An antibody Fv against the UPF0212 protein TSIB_1358

The surface covered by this antibody Fv was made mostly of beta strands, with a few helix and loop residues alongside, and it mixed hydrophobic side chains with charged ones. It belonged to the UPF0212 protein TSIB_1358 from Thermococcus sibiricus. Nothing was measured: every structure and every effect on binding was predicted by a model.

Here is the target sequence: MGDYIVVLEAPIIVREVESADDAINVAVSKVAKALNKEKLDFVRVEIGYSQCPVCGSPFESAFVIGNVGLVGIYLTLKVFNAQSLEHAERIAKAVVGKALKKVPLKVFEIKEFHDGKEEGIELNNHKNEF

And here is the starting Fv: VH: EVQLVQSGAEVKKPGASVKVSCKASGYTFTSYSIHWVRQAPGQGLEWIGYISPKKGTTTYRRKFQGRVTMTADTSTSTVYMELSSLRSEDTAVYYCARALQGGAVNGLDYWGQGTLVTVSS VL: DVQVTQSPSSLSASVGDRVTITCRSSQSRLYYNLDRYISWYLHKPGKAPQLLIYEASNRASGVPDRFSGSGSGTDFTLTISSLQPEDFATYYCQQLGIFTSTFGQGTKVEIK

The predicted pose of the binder on its target:
């Protein structure tokens, strides 16, 4: 049994957007609303960065062609008392996938963590339905 | 006990490169990211970037892209930061620091002692 | 790029004073729940920085309870409820995510 931090990568498609900034705002709002509806407001939502394949310069992961945007969204949550790393991955994908239906989720990063800090430090918590 | 021990002070000429090491102990090296932060004389803290040792993935502040390279040696639990094409404004104390919780970053909870790099003509 | 601005740049205070330092992020849209990405540090000359607060309001291990953090949206504060002689230092806020990080310019707290 162990506790895990899981970061999921979610490609979010948005329509009727005119700029990368517009696409980002719409994508974040869409994801936040979906998570809140499923009582997953403890999930952290962050915009991704991509690297230019030619020069390596980082840029926000938002691409617009026509009026359709693709936005890279990164979702961080803690999974407590999982049997293994693979079990924590399945739980995270199942929980987030219920809110973000038809969005393919990929593990960006998963690490075991230990609650060995001194008393008085509050960890992010909260309950997972499994 | 968690410790980050850095290599000693360096004096370099403009145009040279410097490679600073940061040896980690007291925790599972591959479970945490290592960040690099510098402070020039009379200036504030400036974030340079980080490395995730497990995959060797890196992220650098745009200002340093093309001049900085971070690497990790998991067999020695050591991270390296190399800064090339040094200028006098690169004179600073360079710190390594560990991310507070896994690779998802919230605060830098343990810091190395700092390494003074002086770039003078 | 995201900018993080601290206020004030410096202040003078006496032992026992209540001190408040503010940190403002130029942009919240890139981080839902921006409070989860705000940290505060204490830095004295010749020493490494020390983490005081993470996730806007959580005290790090071993940090005295006179230090507290608060805030939401784009505005965050560090409060020292009763300044002690060892608290004269420079304080930094940091917005730290998976991909990017920005420090504020610092606030120097000096003895009056």

I'll mark binder residues VH or VL, and unmarked residues belong to the target. Numbering runs sequentially along each chain, following no antibody scheme.

We begin with VH G103I, in CDR-H3, where the glycine only grazed Glu109 and Lys111. The swap was predicted to make the binder neither tighter nor looser than the start, which stayed in place. The isoleucine lay against Ile5, Glu109, Ile110 and Lys111, but VH Lys54 now sat near Lys111, and their repulsion may have offset the added packing.

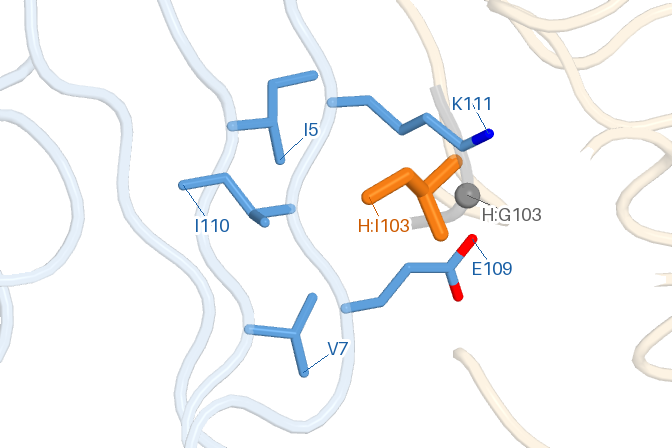
VH G103I beside target Ile5, Glu109, Ile110 and Lys111, with the old residue gray, the new one orange and the target's residues blue. Only one of the repeated predictions is pictured each time, with dashes for its possible hydrogen bonds; only those that persist from model to model count as bonds in the text.

The next design paired VH Q101L in CDR-H3 with VL I98L in CDR-L3. The glutamine had scarcely reached Ile5 and Lys78, while the isoleucine touched Val7 and Glu46, with a backbone hydrogen bond to the latter. Predicted binding improved, and this became the best design so far. VL Leu98 kept the same contacts, and VH Leu101 settled against Ile5, Val7, Glu109 and Lys111. Covering that partly hydrophobic patch plausibly helped, though neither swap was tried alone.

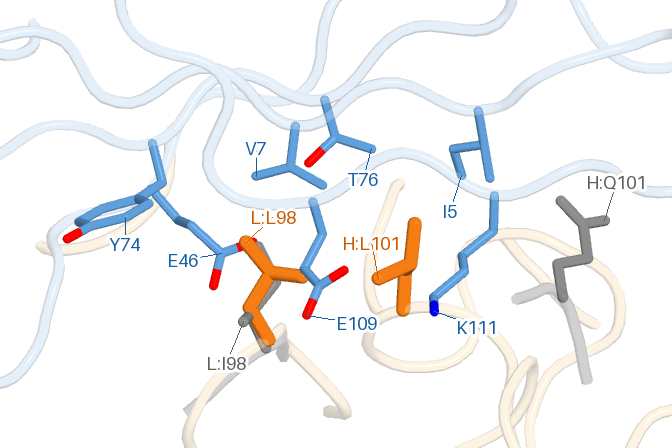
VH Q101L and VL I98L with target Ile5, Val7, Glu46, Glu109 and Lys111.

On that background came VH T30W and VH L100W. The CDR-H1 threonine had hydrogen-bonded to Lys111 through its backbone, and the CDR-H3 leucine rested on Ile5, Lys111 and Phe113. The prediction classed the pair as affinity-neutral, and it was dropped. VH Trp30 made no lasting contact, while VH Trp100 kept the leucine's partners and added Glu112. VH Leu101 lost Val7, so the extra bulk may simply have traded contacts.

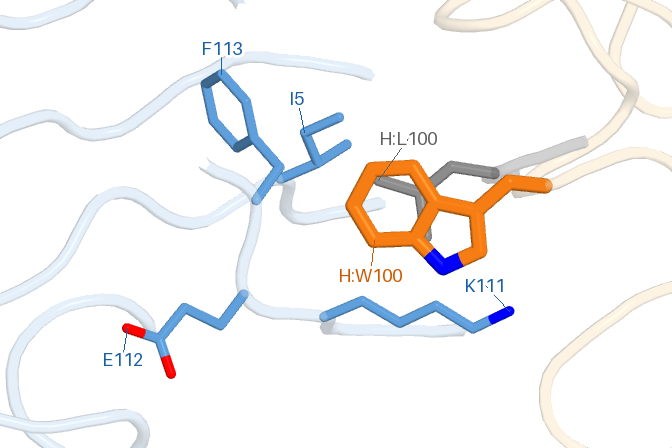
VH L100W with target Ile5, Lys111, Glu112 and Phe113.

Over on VL, one design combined Y31L, Y54R and T100W. VL Tyr31 had leaned on Glu46, the framework residue VL Tyr54 brushed Glu118, and VL Thr100 touched Tyr49. Together the swaps yielded a looser predicted binder than the best design so far. The arginine formed salt bridges with Asp115 and Glu118 and the tryptophan stayed on Tyr49, but the leucine hardly met the target. Packing on Val7 and Ile24 was lost elsewhere, and no single swap could be blamed.

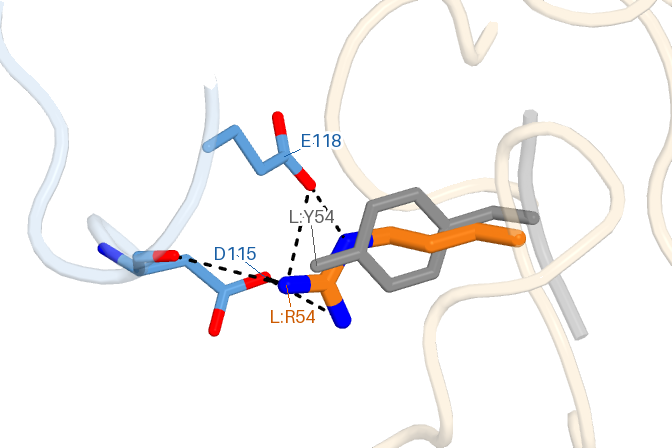
VL Y54R with target Asp115 and Glu118.

VL Y31Q changed only that CDR-L1 tyrosine lying on Glu46. When it was introduced, computed binding was left essentially unchanged, and the tyrosine stayed. The glutamine found no steady partner, which suggested that the ring's contact contributed little.

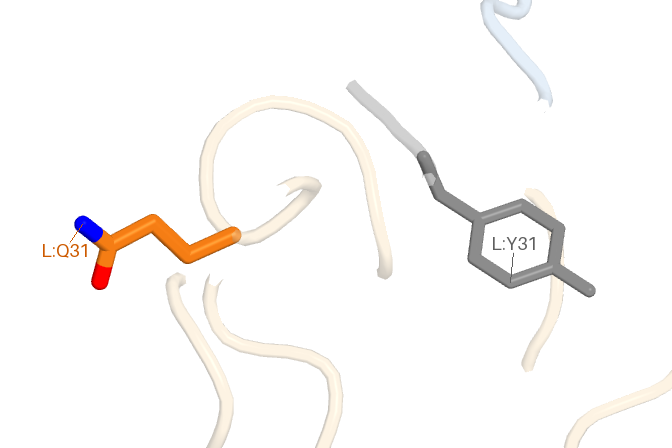
VL Y31Q, with the old binder laid onto the new pose and no target residue near enough to draw.

VH S33H replaced a CDR-H1 serine that had no regular contact with the target. By prediction, it made the binder neither tighter nor looser, and it was set aside. The longer histidine reached Glu109 with a hydrogen bond, perhaps earning only enough to repay the water it displaced.

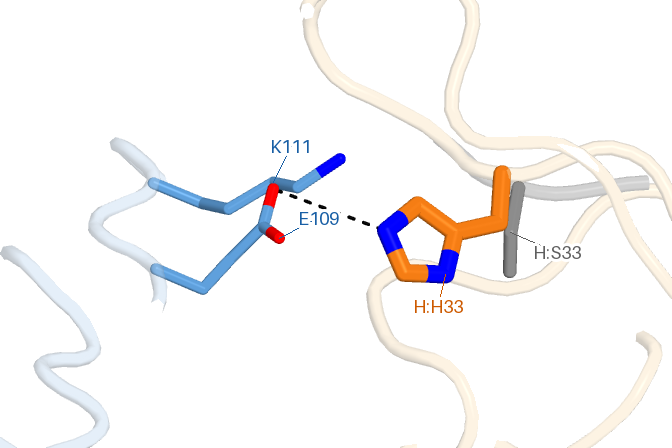
VH S33H with target Glu109 and Lys111.

Then came VH L100W with VL L30R and VL E55K. VH Leu100 had covered Ile5, Lys111 and Phe113; VL Leu30, in CDR-L1, nestled among Ile24, Ile47 and Glu60; and VL Glu55, in CDR-L2, formed a salt bridge with Lys78. Modelled binding deteriorated, and the Fv adopted a different pose. The tryptophan and lysine held no steady contacts, and the arginine sat near the similarly charged Arg44. Adding positive charge near basic target residues probably hurt, although the shifted pose blurred each swap's role.

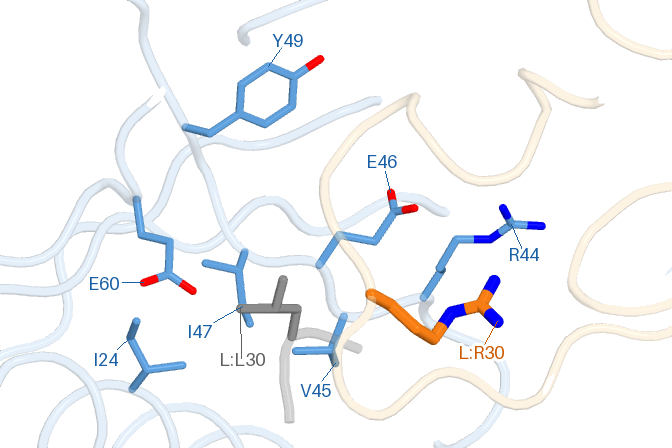
VL L30R with target Ile24, Arg44, Ile47 and Glu60.

VL L30V, by itself, shortened that same leucine among Ile24, Ile47 and Glu60. This swap was classed as affinity-reducing in the prediction. Valine kept the packing and backbone hydrogen bond with Ile47 but no longer reached Ile24 or Glu60. Being hydrophobic was apparently not enough here; the side chain also needed leucine's reach.

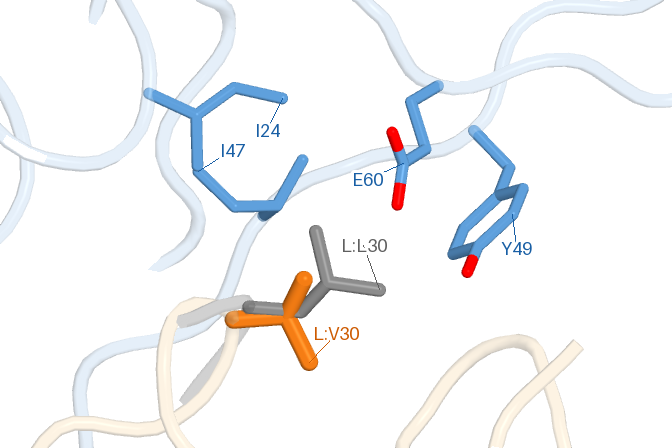
VL L30V with target Ile24, Ile47, Tyr49 and Glu60.

VH L100E put a charge in place of the leucine on Ile5, Lys111 and Phe113. It yielded a binder expected to be slightly looser. The glutamate still touched Ile5 and gained a salt bridge with Lys111, but it let go of Phe113. Since leucine and tryptophan had fared similarly when both touched that ring, the new ion pair may not quite have replaced the nonpolar contact.

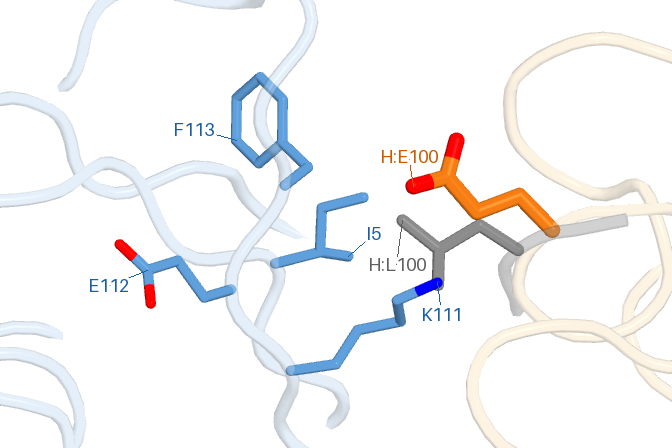
VH L100E with target Ile5, Lys111, Glu112 and Phe113.

In CDR-H2, VH K54E reversed the charge of a lysine lying near Lys111. With this swap introduced, predicted binding was slightly improved, making it the best design so far. The glutamate formed a salt bridge with Lys111, and VH Ser52 gained a hydrogen bond to Glu109. Turning repulsion into attraction was the likely reason.

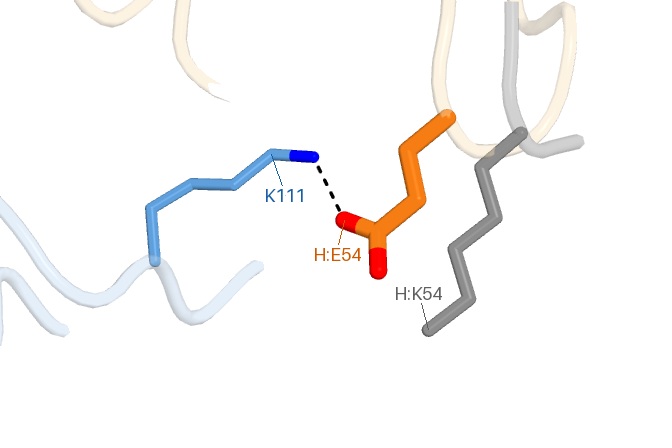
VH K54E with target Lys111.

Building on that, a design combined VH S33H, VH S52D and VL R36L. VH Ser33 had no steady partner, VH Ser52 bonded to Glu109, and VL Arg36, in CDR-L1, lay against Phe42 and Arg44 while hydrogen-bonding to the backbone of Asp41. These swaps were predicted to make the binder tighter, and all were carried forward. The histidine hydrogen-bonded to Glu109, and the aspartate, though close to that same acid, formed a salt bridge with Lys111. The leucine preserved packing and a backbone hydrogen bond with Arg44 while removing a positive charge beside it. Histidine alone had been neutral earlier, so the gain probably needed one or both of its companions.

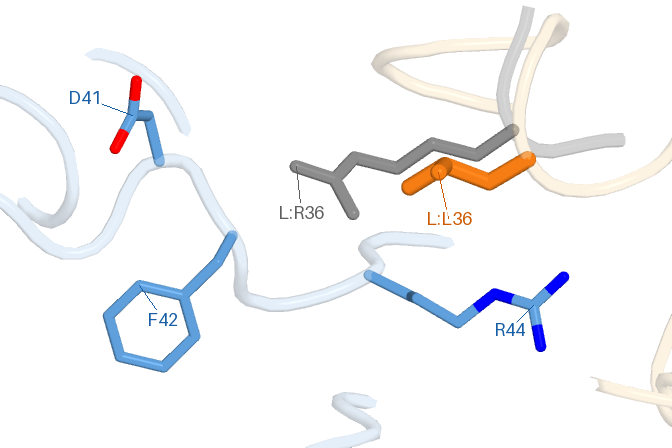
VL R36L with target Asp41, Phe42 and Arg44.

VL Y54Q altered the framework tyrosine, which by now had no stable contact with the target. Computed binding remained comparable, and the swap was not kept. The glutamine merely skimmed Glu118, as one might expect at the rim of an interface.

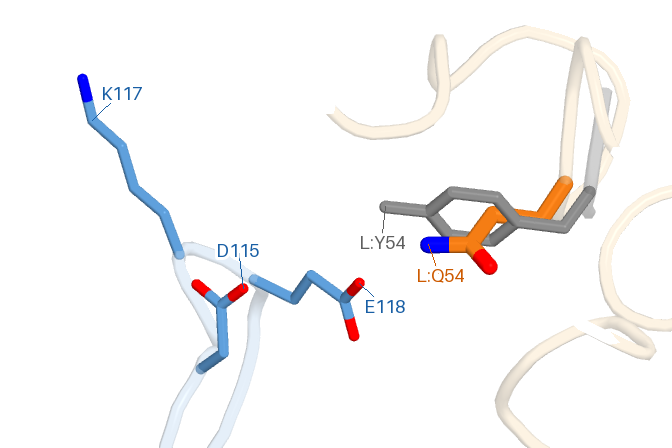
VL Y54Q with target Asp115, Lys117 and Glu118.

VH H33Y exchanged the histidine that bonded to Glu109. The model classed it as affinity-neutral, so histidine remained. Tyrosine also hydrogen-bonded to Glu109, suggesting that either polar ring could fill the role.

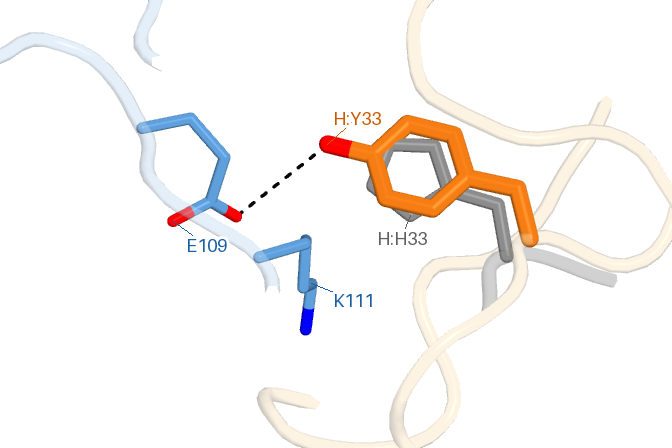
VH H33Y with target Glu109 and Lys111.

Another design brought together VH G102E and VH V105T in CDR-H3 with VL L98I. The glycine had no consistent contact, the valine touched Ile5, and the leucine lay against Val7, Glu46 and Tyr74. These swaps yielded a far looser predicted binder than the best design so far. The glutamate pressed against Ile5, Val7, Lys111 and the like-charged Glu109. The threonine contacted Arg44 instead of Ile5, the isoleucine missed Tyr74, and VH Leu100 lost Ile5 and Phe113. A carboxylate on a hydrophobic patch beside another acid was a plausible cause, but it was never tested alone.

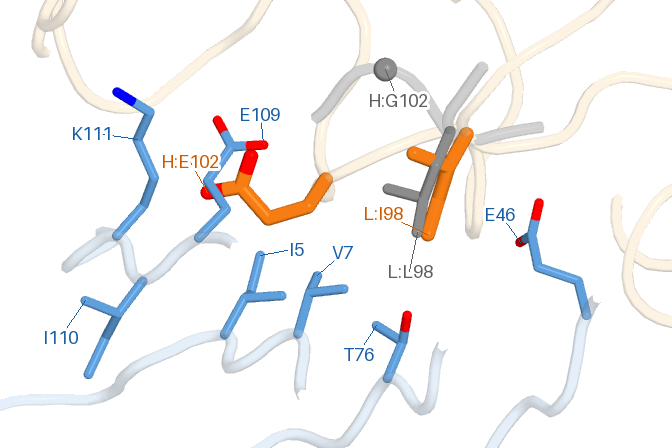
VH G102E and VL L98I with target Ile5, Val7, Glu46, Glu109 and Lys111.

The best design overall carried S33H, S52D, K54E and Q101L in VH, with R36L and I98L in VL. It was predicted to bind far better than the start, and its interface was modelled with confidence.

Here is its sequence: VH: EVQLVQSGAEVKKPGASVKVSCKASGYTFTSYHIHWVRQAPGQGLEWIGYIDPEKGTTTYRRKFQGRVTMTADTSTSTVYMELSSLRSEDTAVYYCARALLGGAVNGLDYWGQGTLVTVSS VL: DVQVTQSPSSLSASVGDRVTITCRSSQSRLYYNLDLYISWYLHKPGKAPQLLIYEASNRASGVPDRFSGSGSGTDFTLTISSLQPEDFATYYCQQLGLFTSTFGQGTKVEIK

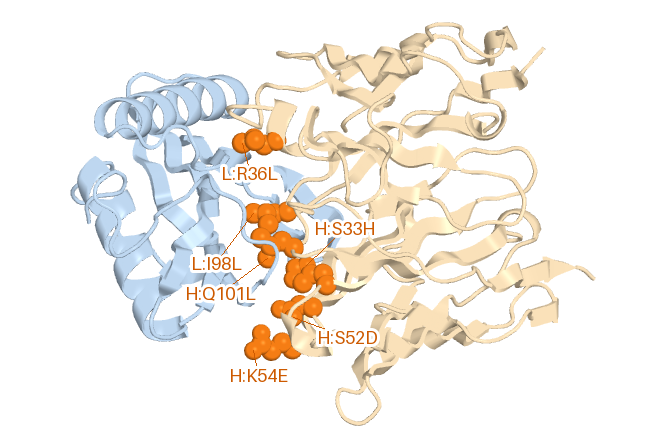
The whole final complex, with the target pale blue, the binder pale orange and side chains that differ from the start as orange spheres.

So what did this target want from a binder? On the VH side, the predictions favored nonpolar side chains at positions 100, 101 and 105, covering Ile5 and reaching Phe113. They favored acids at VH 52 and 54 facing Lys111, and accepted histidine or tyrosine at VH 33 beside Glu109.

On the VL side, they favored leucine at position 30, spanning Ile24 and Ile47. Leucines at VL 36 and 98 also belonged to favored combinations, though, like VH Asp52 and VH Leu101, they were never isolated. The aromatic VL Tyr32, VL Tyr37 and VL Phe99 covered much of the remaining surface but were never varied.

The predictions argued against shortening VL Leu30 and, mildly, against an acid at VH 100. Less certainly, they disfavored positive charge near Arg44 and Lys78, or an acid at VH 102. Extra bulk and extra contacts were not enough by themselves: the favored designs matched nonpolar surface with nonpolar surface, and charge with opposite charge.